Interviewer: Our target is a nuclear transport factor 2 family protein from Adhaeribacter: MKSKILLTLFIFFGCVTHLMAQSLDDQSKILQKCIELPALQTHYPRTDNGTLKPLYVMQHAVSFPGNLNVTKNGKPVAFKSKEEVKTNGISAFFLFREFKVTQNSAQVDFAYYYNFQGTYEEFVPVTLELQKTGNTWSITQSKIQEK

The starting design is a 94-residue minibinder: MRRLYLDDVELIEEPDGSERARLDGRNERGRLVRINLDEEPFAEDGRELRRVIDRYDIIPRSFAPRGKDEADPDAKRRRITREEFERLLRRYRR

Predicted structure:
């Protein structure tokens, strides 16, 4: 009895670990698609010399593993709690409301917030539907409210 | 004075009991904007809303839903109608 329970538990843990690794790769690829959306590029913060400043994702309604491999211009995208965004004075960030990933489809709902001035902020709401073919995720439908 | 074309107003009670208001609209350039009122947003003294009225020329529009935001899923929400908000504006502009 106890041996069969232990074997079953061991197999279960092994399966969960494998599913987590696949989920991390898919999450990274889908997030990378969000970061690279052409409509968002002009809103990203830059230094006076035009160098891209760090990009941030707020960990709030949707939480991401901190070790996701997402970059922009060779710089990693940082994941910050809502409290860290506030205390560190982060004035531009992604906020995800939905990040649903199945085996070969995904539905993502977020906004990019920028140009903070006290209680005032500007934002771009984005909804994406994606499909996976092989190891590649592609956007099949998008709604981006630039204006 | 900057112009704000206002499309949505919502009261949000976070799970910790704190209240705030979300004012969504567009600026003169047509960009989507949000103003957050973080402390007693429609208190009787009108401090939070008066500060907005002093800075922005608010033009209420049709008040259509704007979709999702950063509020906790367990937050309690009440949408303010255009008529109710116009009544609040008259109260605080006196």
């Amino acid at each position: 009895m106890k041996s069969k329970i232990l074997l079953t538990l061991f197999i279960f843990f092994g399966c969960v670990t494998h599913l987590m690794a696949q989920s991390l790769d898919d999450q990274s690829k889908i997030l990378q698609k969000c970061i690279e959306l052409p409509a968002l590029q002009t809103h990203y913060p830059r230094t006076d010399n035009g160098t891209l400043k760090p990009l941030y994702v707020m960990q709030h309604a949707v939480s991401f593993p901190g070790n996701l491999n997402v970059t922009k211009n060779g710089k990693p995208v940082a994941f910050k709690s809502k409290e860290e965004v506030k205390t560190n004075g982060i004035s531009a960030f992604f906020l995800f409301r939905e990040f649903k990933v199945t085996q070969n489809s995904a539905q993502v709902d977020f906004a990019y917030y920028y140009n903070f001035q006290g209680t005032y902020e500007e934002f771009v709401p984005v909804t994406l539907e994606l499909q996976k073919t092989g190891n590649t995720w592609s956007i099949t439908q998008s709604k981006i409210q630039e204006k | 004075m900057r112009r704000l074309y206002l499309d949505d107003v919502e009261l949000i009670e976070e799970p910790d009991g704190s209240e705030r208001a979300r004012l969504d609209g567009r600026n003169e350039r047509g960009r989507l904007v949000r103003i957050n009122l973080d402390e007693e947003p429609f208190a009787e003294d009108g401090r939070e809303l008066r500060r907005v009225i002093d800075r922005y020329d608010i033009i209420p529009r049709s008040f259509a839903p704007r979709g999702k935001d950063e509020a906790d899923p367990d937050a309690k929400r009440r949408r303010i109608t255009r008529e109710e908000f116009e009544r609040l504006l008259r109260r605080y502009r006196r």

How does it sit?

Designer: Every structure and binding verdict here is computed, not measured. The binder's third strand pairs with the target through backbone hydrogen bonds: binder L32, R34 and N36 meet target F123, E121 and T119, respectively. Binder N27, V33, I35 and Y56 gather around target Y120.

Interviewer: Binder D24 grazes target F123, and binder G30 grazes target K147. Could D24->I/G30->P cost some grip?

Designer: Yes, the predicted grip loosens. The new side chains rest against those same residues, but binder I35 leaves target Y120, which may outweigh the gains.

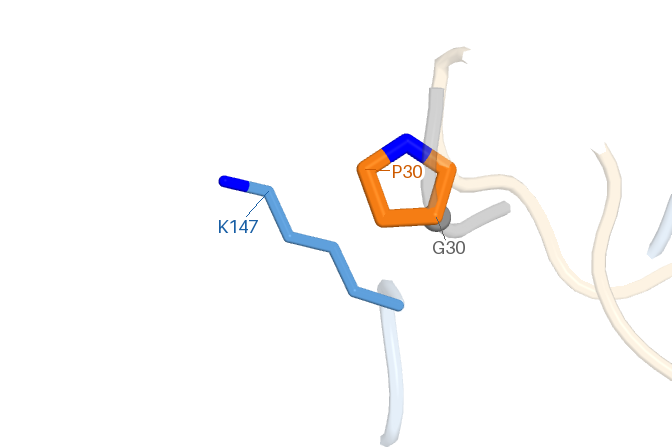
G30->P beside target K147, with the old side chain gray, the new one orange and target residues blue. Only one of the repeated predictions is pictured each time, with dashes for its possible hydrogen bonds; the description keeps to bonds found in a majority of the models.

Interviewer: Binder R2 brushes target Q117, and binder I35 leans on target Y120. Binder R34 hydrogen-bonds to target Y113 and lies against E121 and F123. Give me a call on R2->H/R34->M/I35->T: keep, cut or indifferent?

Designer: Cut; predicted binding is far worse, with no reliable placement. Methionine cannot replace arginine's hydrogen bonding, and threonine offers less nonpolar surface, so either could contribute.

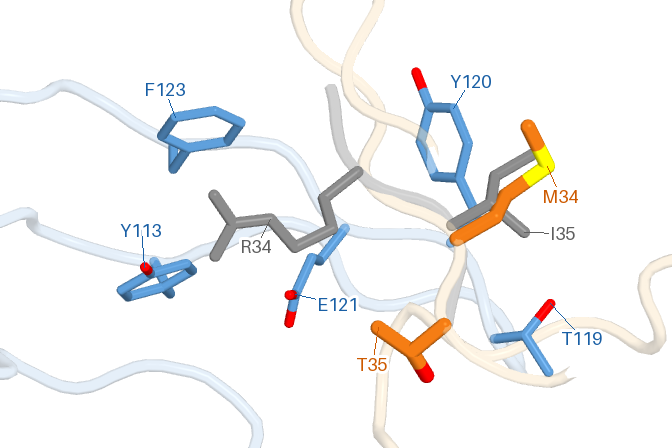
R34->M/I35->T overlaid on the parent's pose, with target Y113, T119, Y120, E121 and F123.

Interviewer: Binder L32 nestles against target F123, P125 and Q145, while binder R66 has no lasting contact. How does L32->F/R66->K look?

Designer: Poor; modelled binding deteriorates. Phenylalanine keeps leucine's partners, while binder K68 loses its salt bridge to target D109. The cause is unclear.

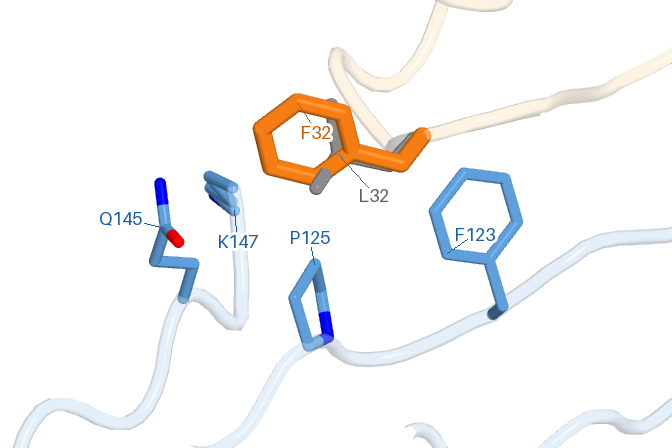
L32->F with target F123, P125, Q145 and K147.

Interviewer: Binder N27 and Y56 contact target Y120, and binder N36 hydrogen-bonds to target T119 and E121. Could N27->H/N36->H/Y56->Q weaken the hold?

Designer: Yes, sharply, in the prediction, and the docking becomes uncertain. Histidine may not reproduce asparagine's bonding geometry, and glutamine lacks tyrosine's ring.

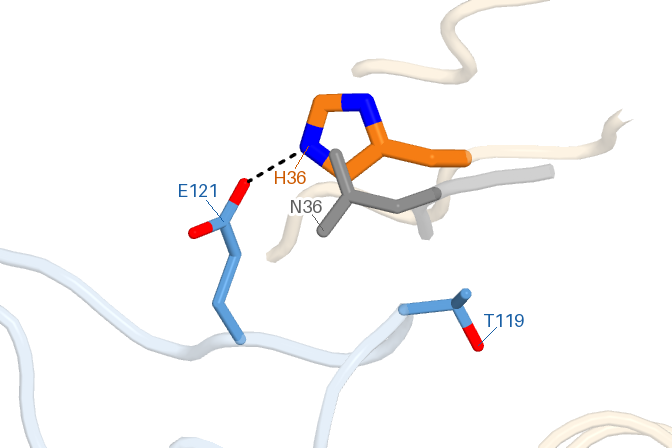
N36->H with target T119 and E121.

Interviewer: Binder R26 and E70 hydrogen-bond to target K147 and H60, respectively, and binder R34 reaches target Y113. Your call on R26->H/R34->K/E70->L?

Designer: Cut; computed binding falls steeply, leaving no dependable pose. Lysine keeps the charge but lacks arginine's flat, hydrogen-bonding tip. That may matter, though the other mutations could too.

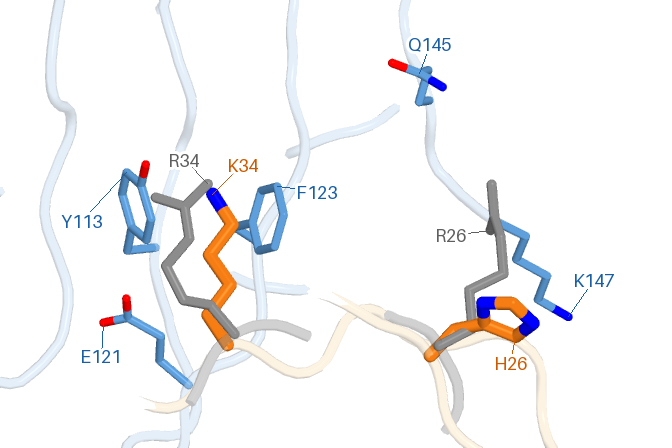
R34->K/R26->H overlaid on the parent's pose, with target Y113, E121, F123, Q145 and K147.

Interviewer: Binder R29 skims target K147, and binder E84 has no regular partner. How does R29->E/E84->Q look?

Designer: Promising: predicted binding improves, and this becomes the parent sequence. No contact is gained, but an acid near that lysine may ease repulsion. Binder R2 bonds to target Y120 in this parent, and K68's bridge to target D109 is gone, so that bridge seems dispensable.

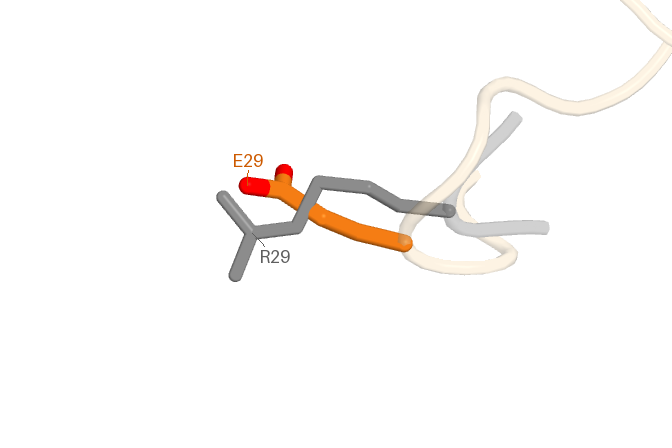
R29->E, with no target residue close enough to draw.

Interviewer: Binder L32 sits against target F123 and P125, while binder P65 and E86 lack firm contacts. Could L32->R/P65->F/E86->R cost some grip?

Designer: Yes, the expected grip loosens greatly, and no trustworthy complex emerges. A charge on that nonpolar patch is a plausible cause.

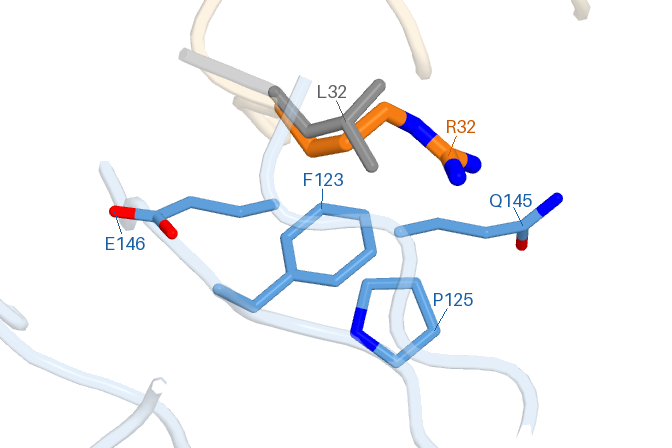
L32->R with target F123, P125, Q145 and E146.

Interviewer: Binder D24, K76 and L88 have no consistent target contacts in this parent. Keep or cut D24->N/K76->R/L88->F?

Designer: Cut; predicted binding worsens markedly. The replacements don't engage the target either. Binder R2 loses target Y120 and binder R34 gains a salt bridge to target E121, which hardly explains such a drop.

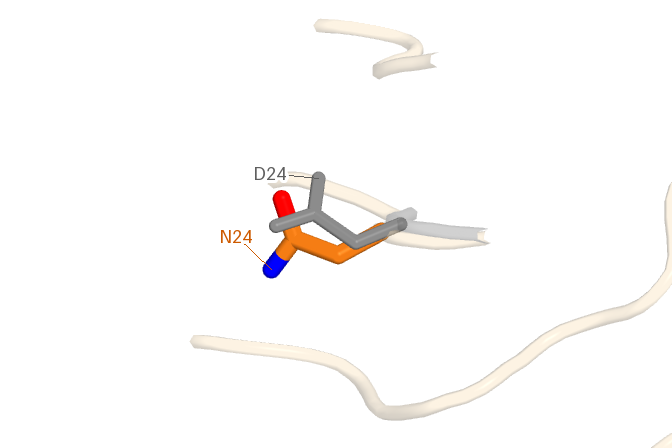
D24->N, with no target residue within drawing range.

Interviewer: Binder R2 and I35 both touch target Y120. How does R2->M/I35->D look?

Designer: Very poor; modelled binding deteriorates and the placement is unreliable. Aspartate puts a charge against an aromatic ring and suits a strand badly, making it my suspect.

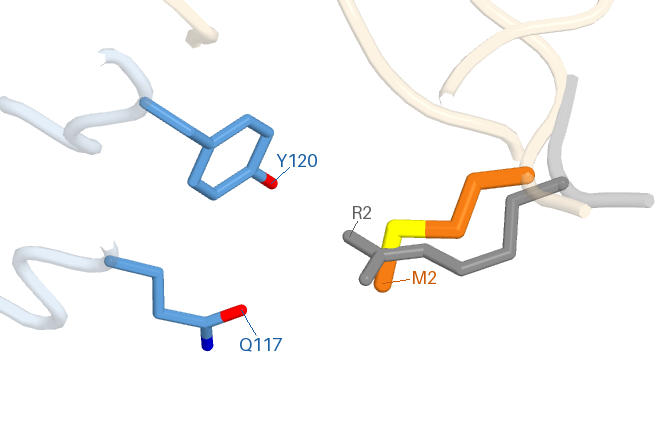
R2->M overlaid on the parent's pose, with target Q117 and Y120.

Interviewer: Binder R2 and N27 each hydrogen-bond to target Y120. Could R2->Q/N27->G weaken the hold?

Designer: Yes, the computed hold is much weaker, with no settled docking. Glycine removes the bonding side chain and may also loosen the strand.

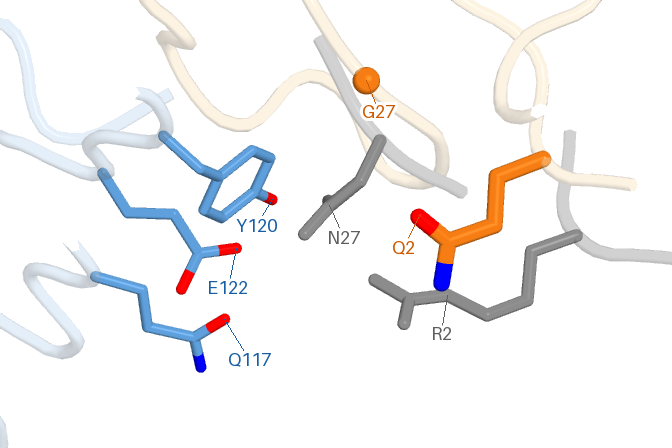
R2->Q/N27->G with target Q117, Y120 and E122.

Interviewer: Binder E29 grazes target K147, while binder E19, E70 and A71 have no stable partners here. Your call on E19->Y/E29->R/E70->P/A71->L?

Designer: Cut; predicted binding is far worse. None of the replacements holds the target, and binder N27 loses its bond to target Y120. Restoring the positive charge at 29 may contribute too.

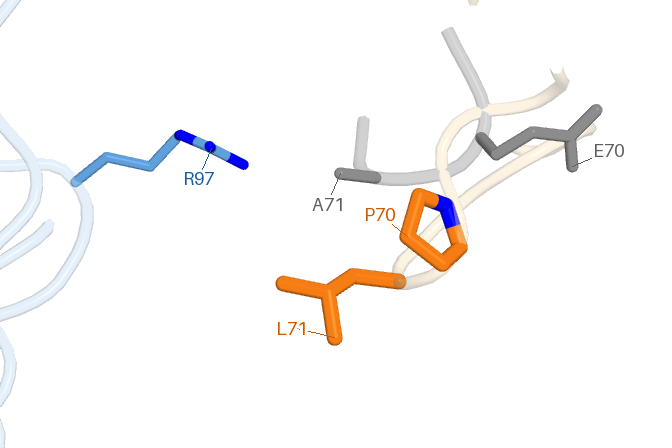
E70->P/A71->L with target R97.

Interviewer: Binder L32 still meets target F123, P125 and Q145, and binder P41 has no firm contact. How does L32->F/P41->T look?

Designer: Unremarkable, with predicted binding about unchanged, so the parent stays. Phenylalanine again keeps those partners. Elsewhere contacts shuffle, with binder R34 regaining target Y113 but no longer resting against E121. The ring seems tolerable here, without evident benefit.

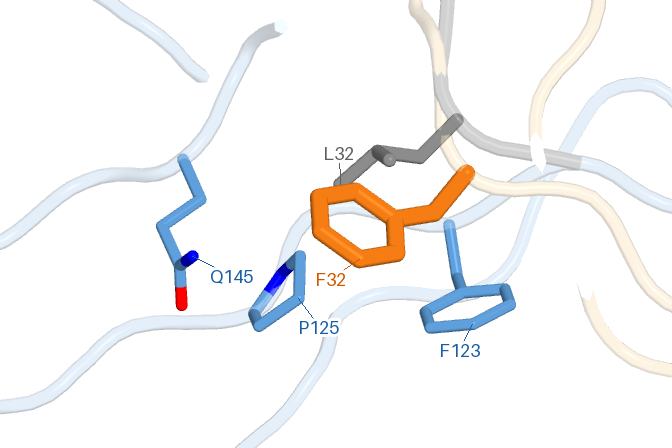
L32->F with target F123, P125 and Q145.

Interviewer: Binder E48, L49, G67 and K68 make no lasting target contacts in this parent. Could E48->Q/L49->F/G67->K/K68->R cost some grip?

Designer: No, the predicted grip tightens, and all four enter the parent sequence. Binder Q48 settles against target T119, and binder R68 brushes target R97. The glutamine contact may help, but no mutation is isolated. Binder R2 lets go of target Y120, so that bond looks optional.

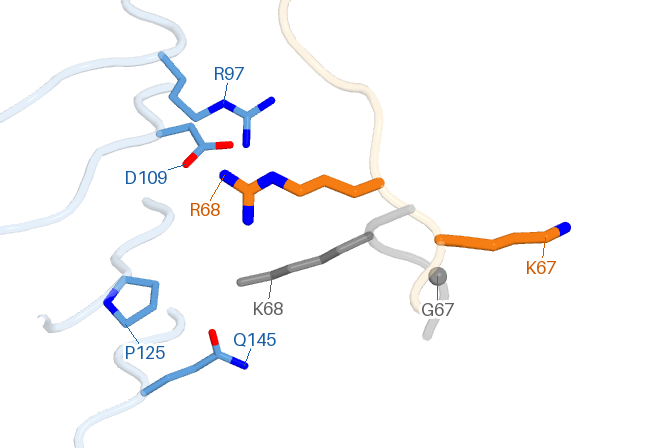
K68->R/G67->K with target R97, D109, P125 and Q145.

Interviewer: Binder R26 and E29 flank target K147, binder R55 bonds to target Q117, and binder Y56 leans on target Y120. Keep or cut R26->M/E29->K/R55->Y/Y56->P?

Designer: Cut; expected binding drops heavily, and no convincing pose remains. Methionine's side chain cannot donate a hydrogen bond, lysine may repel target K147, and proline removes an aromatic contact.

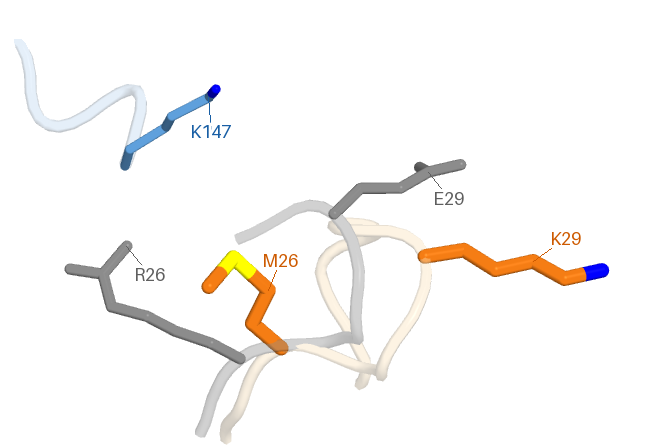
R26->M/E29->K overlaid on the parent's pose, with target K147.

Interviewer: Binder R31 forms a salt bridge with target E122. Binder R26, R34 and Y56 contact target K147, E121 and Y120, respectively. How does R26->L/R31->T/R34->F/Y56->A look?

Designer: Very poor; predicted binding deteriorates, and the arrangement is in doubt. Stripping arginines from beside the target's glutamates probably hurts, as may losing the tyrosine ring.

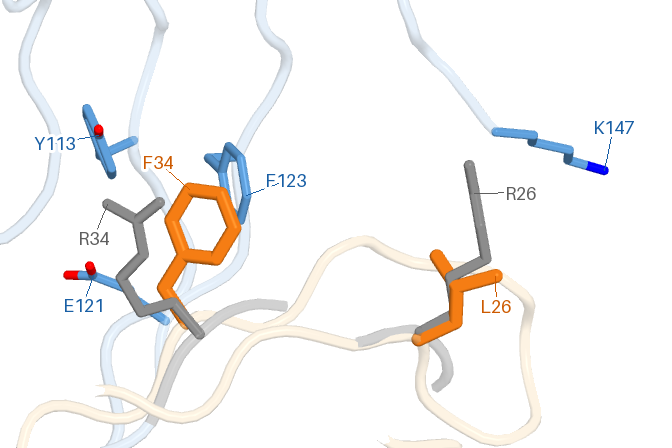
R34->F/R26->L overlaid on the parent's pose, with target Y113, E121, F123 and K147.

Interviewer: Binder V33 touches target Y120, while binder E40 and S62 have no regular partners. Could V33->I/E40->D/S62->D weaken the hold?

Designer: No, the modelled hold strengthens, giving a new parent sequence. Isoleucine still touches target Y120, and neither aspartate engages the target. The extra carbon may fit the ring more snugly while preserving a branched shape that suits strands, though the credit could be shared.

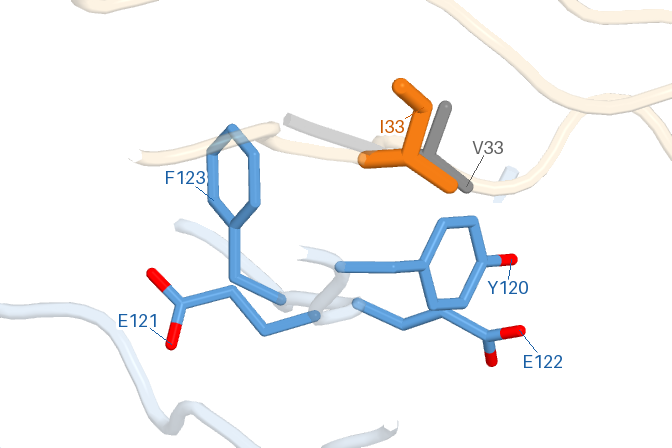
V33->I with target Y120, E121, E122 and F123.

Interviewer: Binder I35 rests on target T119 and Y120, binder R20 sits near the similarly charged target K86, and binder E14 lacks a firm contact. Your call on E14->F/R20->H/I35->L?

Designer: Indifferent; predicted binding is flat, so the parent stays. Leucine keeps target Y120 but loses T119, the charge clash disappears, and binder D72 bonds to target H60. These effects may cancel.

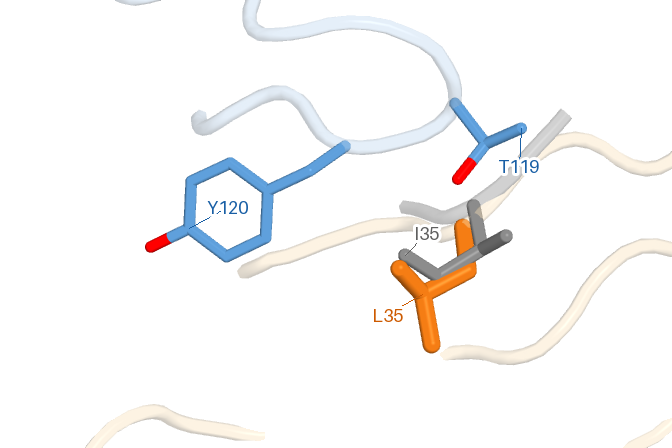
I35->L with target T119 and Y120.

Interviewer: Which design comes out best?

Designer: The one carrying R29->E/V33->I/E40->D/E48->Q/L49->F/S62->D/G67->K/K68->R/E84->Q. It has a confidently modelled interface and is predicted to bind far better than the start: MRRLYLDDVELIEEPDGSERARLDGRNEEGRLIRINLDEDPFAEDGRQFRRVIDRYDIIPRDFAPRKRDEADPDAKRRRITREQFERLLRRYRR

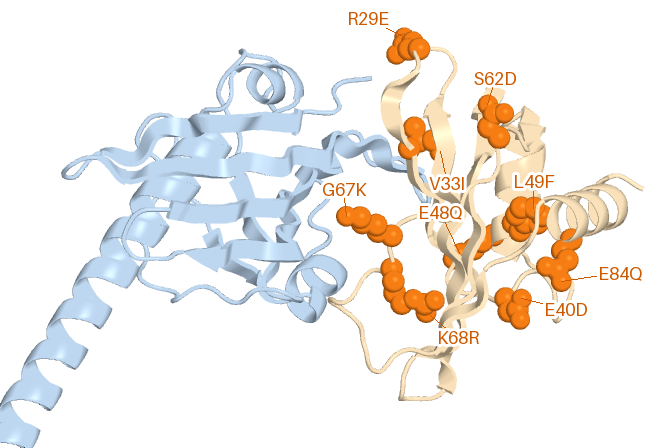
The final complex, with the target pale blue, the binder pale orange and side chains that differ from the start as orange spheres.

Interviewer: What does this target want from a binder?

Designer: The predictions favor a strand paired with target T119, E121 and F123 through binder positions 36, 34 and 32. They favor nonpolar side chains along it: leucine at 32 against target F123 and P125, and isoleucine at 33 and 35 against target Y120, a ring also met by binder L4 and Y56.

Around that core, they favor asparagine at binder 27 and 36 for hydrogen bonds, arginine at 31 and 34 beside the target's glutamates, and arginine at 26 and 55 to reach the target's K147 backbone and Q117. Glutamate seems preferable to a positive charge at 29.

Since the mutations come in groups, these individual preferences are inferences. The predictions argue against charge at binder 32, polar or charged residues at 35, and replacing R26, N27, R34 or Y56.